Substitutions in a helical minibinder against a Rothia metallo-endopeptidase

The site on the ImmA/IrrE family metallo-endopeptidase from Rothia nasimurium posed a problem of mixed chemistry. Its leucines, prolines and aromatic rings offered surface to bury, but acidic side chains lay among them, and burying a charge without a partner is costly. Everything described here, structures and outcomes alike, came from a prediction model and may not hold for real binding.

Target sequence: MRDNRDPWAEAERRGVKIIEVPRRALKNRDGITHGNTIYIAADLTGRELISVLWHELGHHARGDSCFPRALTPRIEAACDLYAAQALINEQELLRLASIYPDNPARIAYELGVADWVLDAWARAYPLVAIEEYAAA

Starting binder: MSARYLLRAARRILRRAARRIRRRRFGPGTSFLFRFAAAVARVALRRVAGDPEVRARIRESLVELYDLYRRRRRRRRRRRRRRRR

The two are predicted to dock like this:
Amino acid sequence: MRDNRDPWAEAERRGVKIIEVPRRALKNRDGITHGNTIYIAADLTGRELISVLWHELGHHARGDSCFPRALTPRIEAACDLYAAQALINEQELLRLASIYPDNPARIAYELGVADWVLDAWARAYPLVAIEEYAAA
Amino acid sequence: MSARYLLRAARRILRRAARRIRRRRFGPGTSFLFRFAAAVARVALRRVAGDPEVRARIRESLVELYDLYRRRRRRRRRRRRRRRR
């Protein structure tokens, strides 16, 4: 069960308001976080909506500025990883990988996450760590 | 989840990634597939910490994938420079 991964419940627990707005009002961004309010594009649905909400909850947890120039690639990657940590159950991921070993898009779909969330999860295991396996 | 199951899962994804890397044009999808397969194998390695034979077999497959990926990436960069004109 994964109800503990409900972003609306988490927002409520933190006192964070979620407001759906037209995408044009967000300058074509999926979402922004300003103080204790998350604005999200109204045309987001399904696993993309859930993923973007968790990304924005990452910005809230970090206290990030909503100004675009303050949101560096490093900060964005941290919030993508925040979403991955919230949404991806590694035991279920291993099960799905045994079923769909060369279809990561299908795995992301079955996990109920956006493709970029699964990509962020994978990036948390950098190439430099391969040396520790080879040295053993 | 048993060590045998984890071994099968890790080896399947690593072997499928290797086959795709050997045959397909190198691109963003190839890079993602490599990272994804490597990450899954590392998770499997953590879960079989008490089984050195299974760990060794997963490790061998992972190293082979890394070597293949590095060779393909180097070859791809050389091909792009030659075709650039």

The binder had three helices, with the second lying across the target's W121 and Y125 and the other two on either side. A script chose the substitutions, each time modifying the template, meaning the best design so far. Below, residues written with a letter and number are the target's unless assigned to the binder, and positions are always the binder's.

Trial 1 changed I to V at position 13 and F to I at position 26, and predicted binding improved. In the first helix, isoleucine had touched P101, whereas the shorter valine reached both P101 and A97. Position 26, in a loop, had no lasting target contact in either form. A better fit for valine seemed the likelier cause, though it was not tested alone. Both substitutions entered the template.

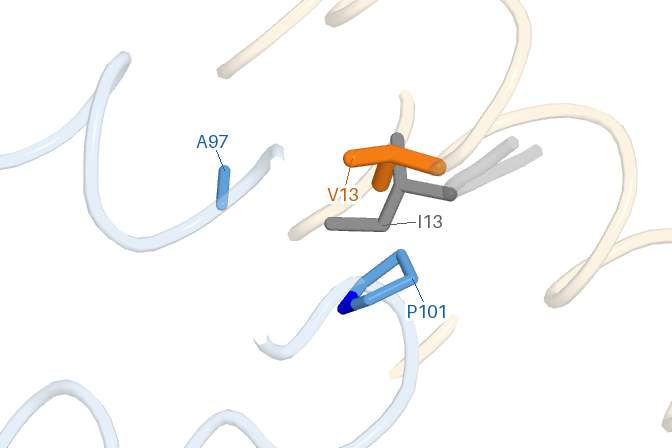
I to V at position 13 near A97 and P101, with the old side chain gray, the new one orange and target residues blue. Here and below, any dashes link polar atoms that lie close in one sampled model; only those that persist from model to model count as bonds in the text.

Trial 2, Y to Q at position 5, was judged equivalent in predicted binding. Tyrosine had rested against S98, and glutamine found no regular partner, suggesting that this contact near the binder's N-terminus mattered little. Tyrosine stayed.

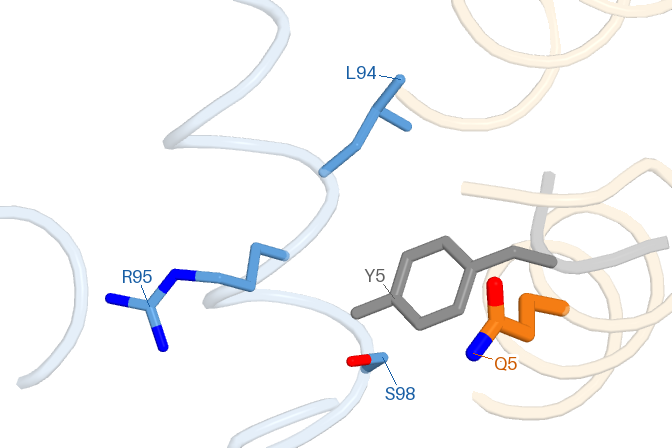
Y to Q at position 5, with L94, R95 and S98.

Trial 3 combined R to L at position 12 with Y to Q at position 66, and computed affinity rose. Leucine gave up arginine's hydrogen bond to the S98 backbone but kept the contact with P101, whose nonpolar ring suits a hydrocarbon neighbour. In the third helix, position 66 shifted from I130 to L127. Either change could have been responsible, and both were kept.

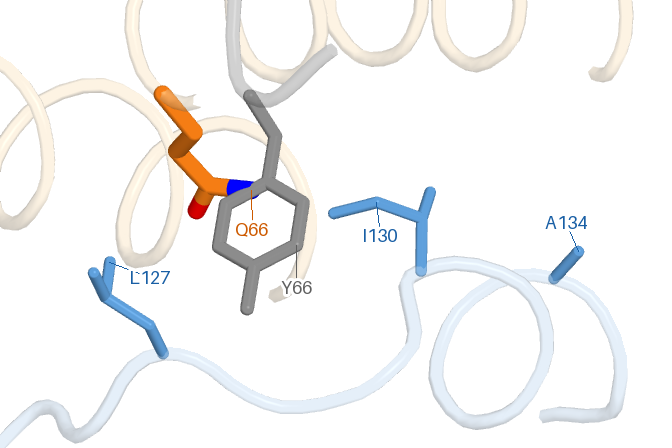
Y to Q at position 66, with L127, I130 and A134.

For trial 4, F to M at position 32, the model expected binding to hold. Methionine met P104, L118 and D119 just as phenylalanine had, so an aromatic ring appeared dispensable at this end of the second helix. The template was unchanged.

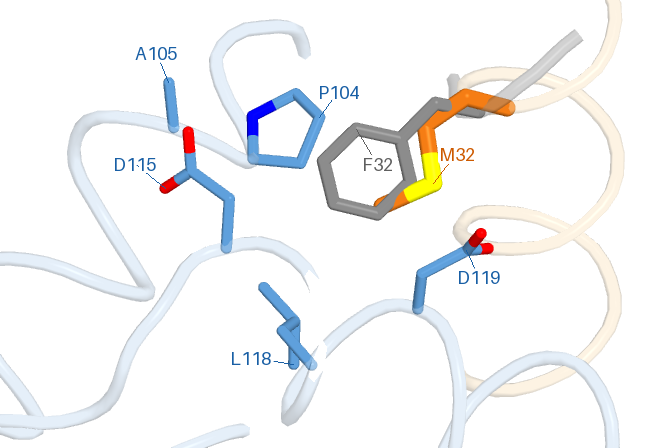
F to M at position 32, with P104, L118 and D119.

Trial 5, V to L at position 13 with R to Q at position 47, likely lost to the template on binding, and by a wide margin. Leucine kept P101 but missed A97. Glutamine replaced arginine's salt bridge to E90 with a neutral hydrogen bond and no longer lay against L94. Either loss could have contributed, and the pair was discarded.

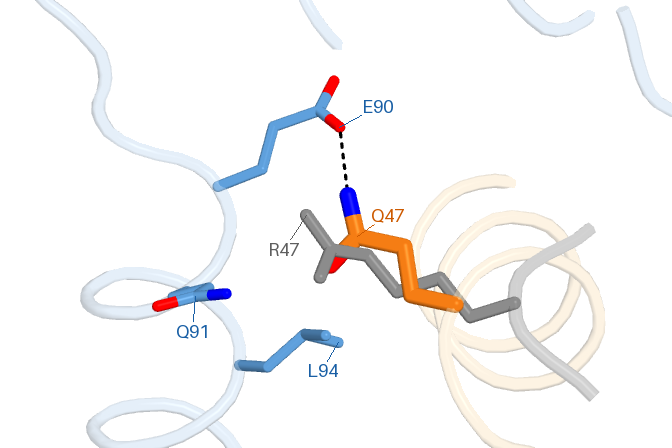
R to Q at position 47, with E90, Q91 and L94.

In trial 6, R to Q at position 59 with L to A at position 62 left modelled binding about the same. Both original side chains had touched I130. Glutamine lost steady contact with the target and alanine lay by L127, so this stretch of the third helix seemed tolerant. Neither was adopted.

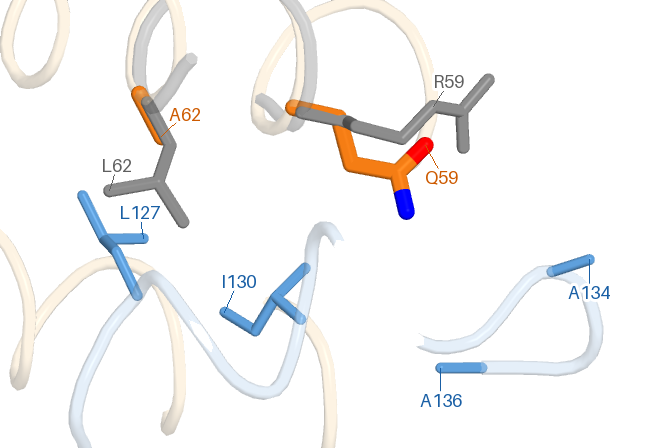
R to Q at position 59 and L to A at position 62, with L127 and I130.

With R to H at position 46 and Q to W at position 66, in trial 7, predicted binding suffered. Arginine had formed a salt bridge with E90 and a hydrogen bond with Y125, while the shorter, mostly neutral histidine only grazed Y133. Tryptophan exchanged L127 for I130 and E131. The lost arginine interactions offered a plausible explanation, although tryptophan's bulk could not be excluded. The template stood.

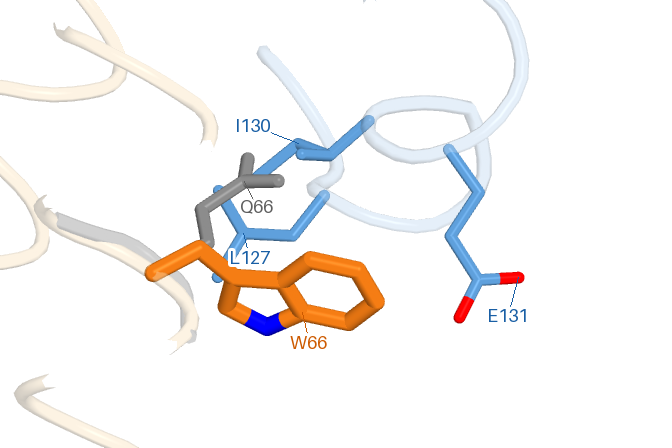
Q to W at position 66, with L127, I130 and E131.

Trial 8, R to Q at position 42, was judged the better binder by the model. Arginine had lain against Y125 and Y133, hydrogen bonding to Y133 and the P126 backbone. Glutamine retained only the Y125 contact, so the local contacts did not explain the gain. Perhaps removing a large, charged group let the helices settle, since binder positions 5 and 9 now touched S98 and position 32 reached D115. Glutamine was carried forward.

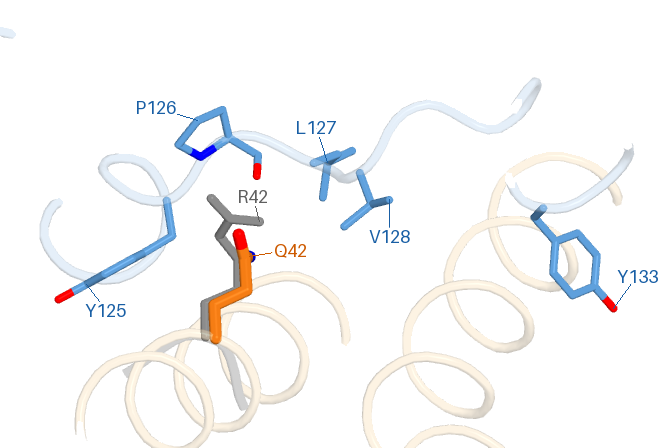
R to Q at position 42, with Y125, P126 and Y133.

Trial 9 paired V to T at position 13 with V to E at position 63, and computed affinity worsened. Threonine, shaped like valine but polar, kept P101 and lost A97. Glutamate gave up valine's contact with Y133, and the salt bridge from binder R16 to D102 also disappeared. Both substitutions put polar groups where nonpolar packing had been, which may have been the cost. Neither was kept.

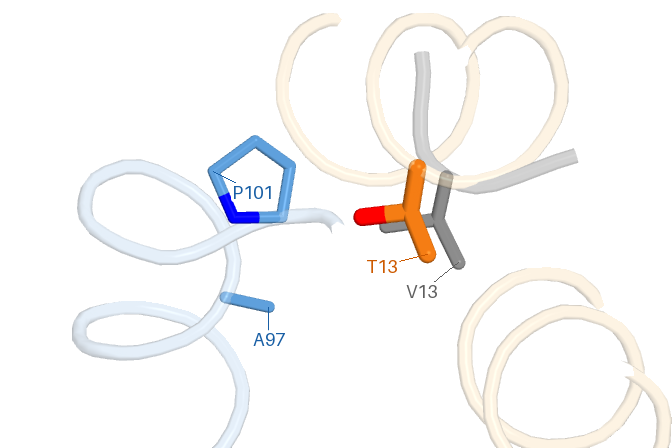
V to T at position 13, with A97 and P101.

For trial 10, R to Q at position 20, binding was expected to stay level. Arginine had hydrogen bonded to the D102 backbone, and glutamine also hydrogen bonded to that residue, so a neutral donor apparently sufficed. Arginine remained.

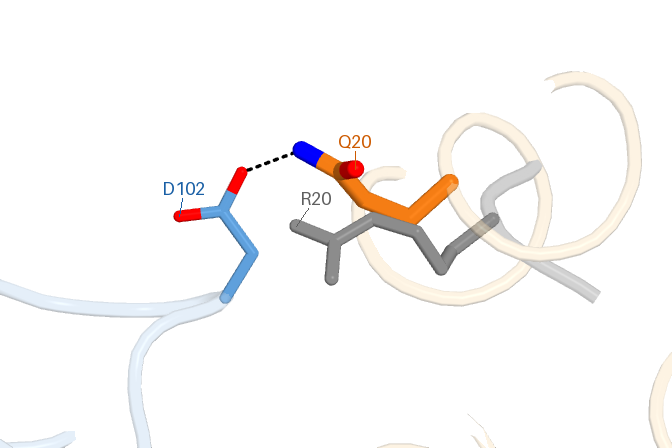
R to Q at position 20, with D102.

Trial 11, F to V at position 36, likely tied with the template on binding. Phenylalanine had spanned A97, P104, I107 and L118, while valine reached only P104 and L118. Binder V40 picked up A97, perhaps compensating for the smaller side chain in this hydrophobic patch. Phenylalanine was retained.

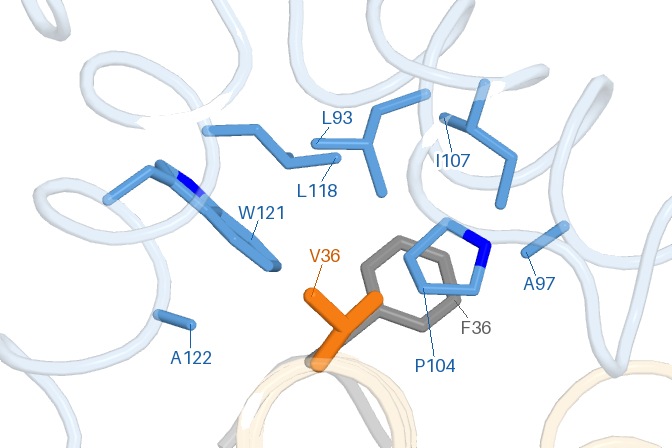
F to V at position 36, with A97, P104, I107 and L118.

In trial 12, F to I at position 32 with Q to D at position 66 made no clear difference to modelled binding. Isoleucine only brushed P104 and D119, where phenylalanine had also covered D115 and L118. Aspartate stayed against L127 but lacked glutamine's hydrogen bond to the V128 backbone. New contacts elsewhere, including binder A38 with L127, may have offset these losses. The pair was not adopted.

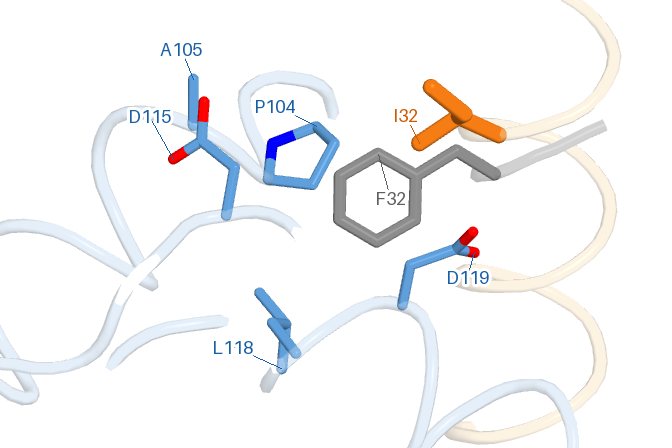
F to I at position 32, with P104, D115, L118 and D119.

With R to Y at position 16 and A to L at position 39, in trial 13, predicted binding suffered badly. Tyrosine still touched D102 but lost the salt bridge and the P101 contact. Leucine added L93 to alanine's neighbours W121, A122 and Y125, yet binder positions 32, 33 and 36 each lost a contact. The larger side chain may have wedged the second helix away, though its effect could not be separated from the lost charge pair. Both were discarded.

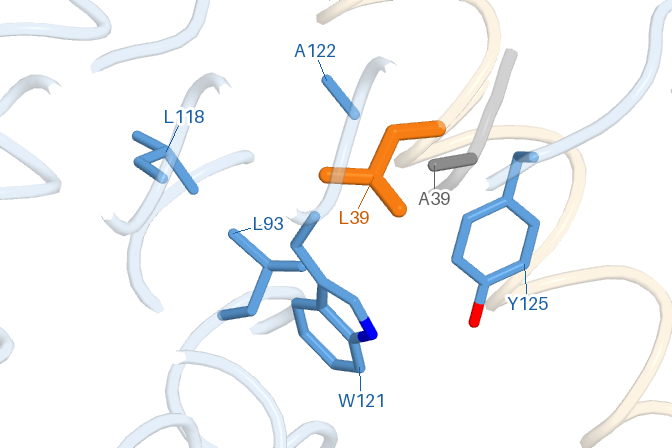
A to L at position 39, with L93, W121, A122 and Y125.

Trial 14, A to L at position 9 with Q to L at position 66, came out ahead in predicted binding. Alanine had touched only S98, whereas leucine also covered L94 and A97, the latter no longer contacted by position 13. At position 66, leucine traded L127 and the V128 hydrogen bond for I130. Salt bridges also appeared from binder R46 to E90 and binder R70 to E131. Better burial of nonpolar surface was a reasonable reading, and both leucines joined the template.

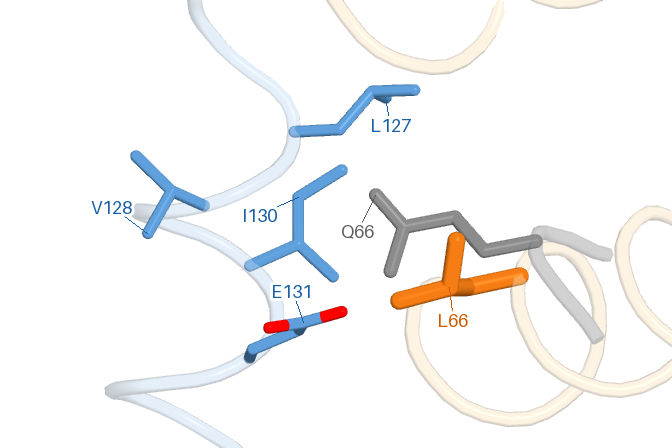
Q to L at position 66, with L127, V128 and I130.

Trial 15 brought L to A at position 9 and R to N at position 16, and computed affinity fell. Alanine again reached only S98, while asparagine touched P101 and D102 without a salt bridge. This fitted a role for either the leucine or the arginine but isolated neither. Both stayed in the template.

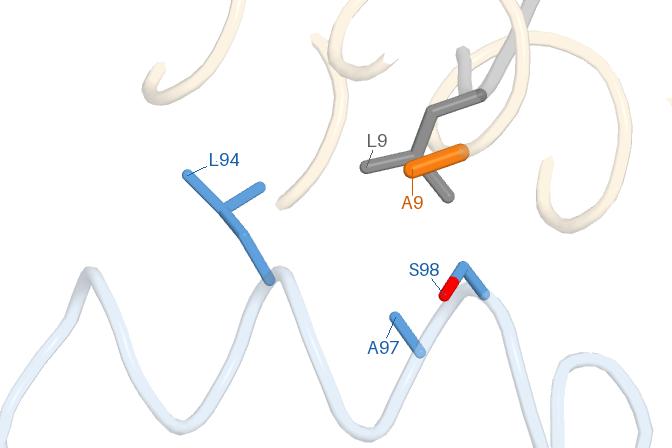
L to A at position 9, with L94, A97 and S98.

For trial 16, Q to M at position 42, the model expected binding to hold. Methionine lost the hydrogen bond that glutamine by then made to the Y125 backbone, kept the contacts with Y125 and I130, and added Y133. Two neutral side chains thus served about equally, consistent with arginine's charge or size having been the drawback. Glutamine stayed.

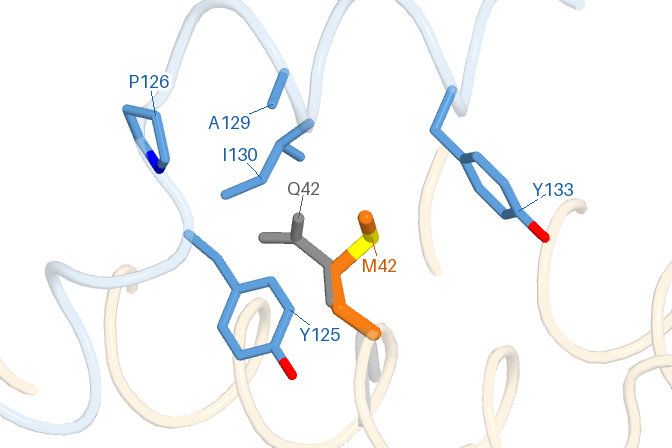
Q to M at position 42, with Y125, I130 and Y133.

The best design was the template from trial 14, with a confidently modelled interface and far better predicted binding than the start. It carried leucine at positions 9, 12 and 66, valine at 13, isoleucine at 26 and glutamine at 42.

Final binder: MSARYLLRLARLVLRRAARRIRRRRIGPGTSFLFRFAAAVAQVALRRVAGDPEVRARIRESLVELLDLYRRRRRRRRRRRRRRRR

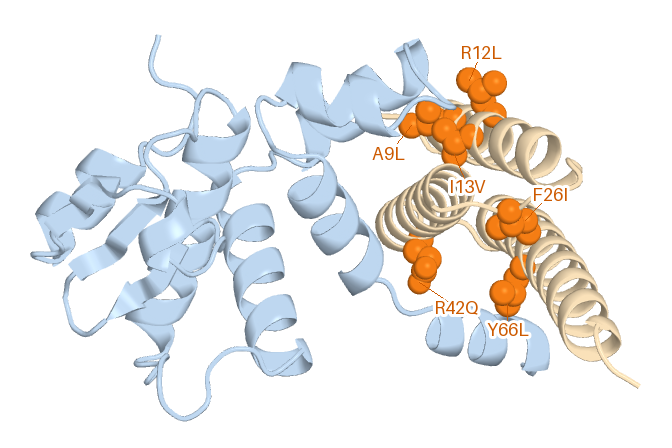
The whole final complex, with the target pale blue, the binder pale orange and side chains that differ from the start as orange spheres.

The predictions favored a nonpolar face on the first helix, with leucine at position 9 over L94 and A97, and leucine at 12 and valine at 13 against P101. The second helix formed the core, with hydrophobic residues at 32 and 36 by P104 and L118, alanine at 39 and valine at 43 against W121 and Y125, and a neutral side chain at 42. On the third helix, leucine at 66 suited I130. Around this packing, the favored design kept arginines where they met acids, at 16 for D102 and at 46 and 47 for E90. Positions 5, 20, 32, 36, 59 and 62 tolerated the changes tried.

The predictions argued against arginine at 42 and, less firmly because these came in paired substitutions, against removing the arginines at 16, 46 or 47, enlarging 39, or placing leucine or threonine at 13, glutamate at 63 or tryptophan at 66.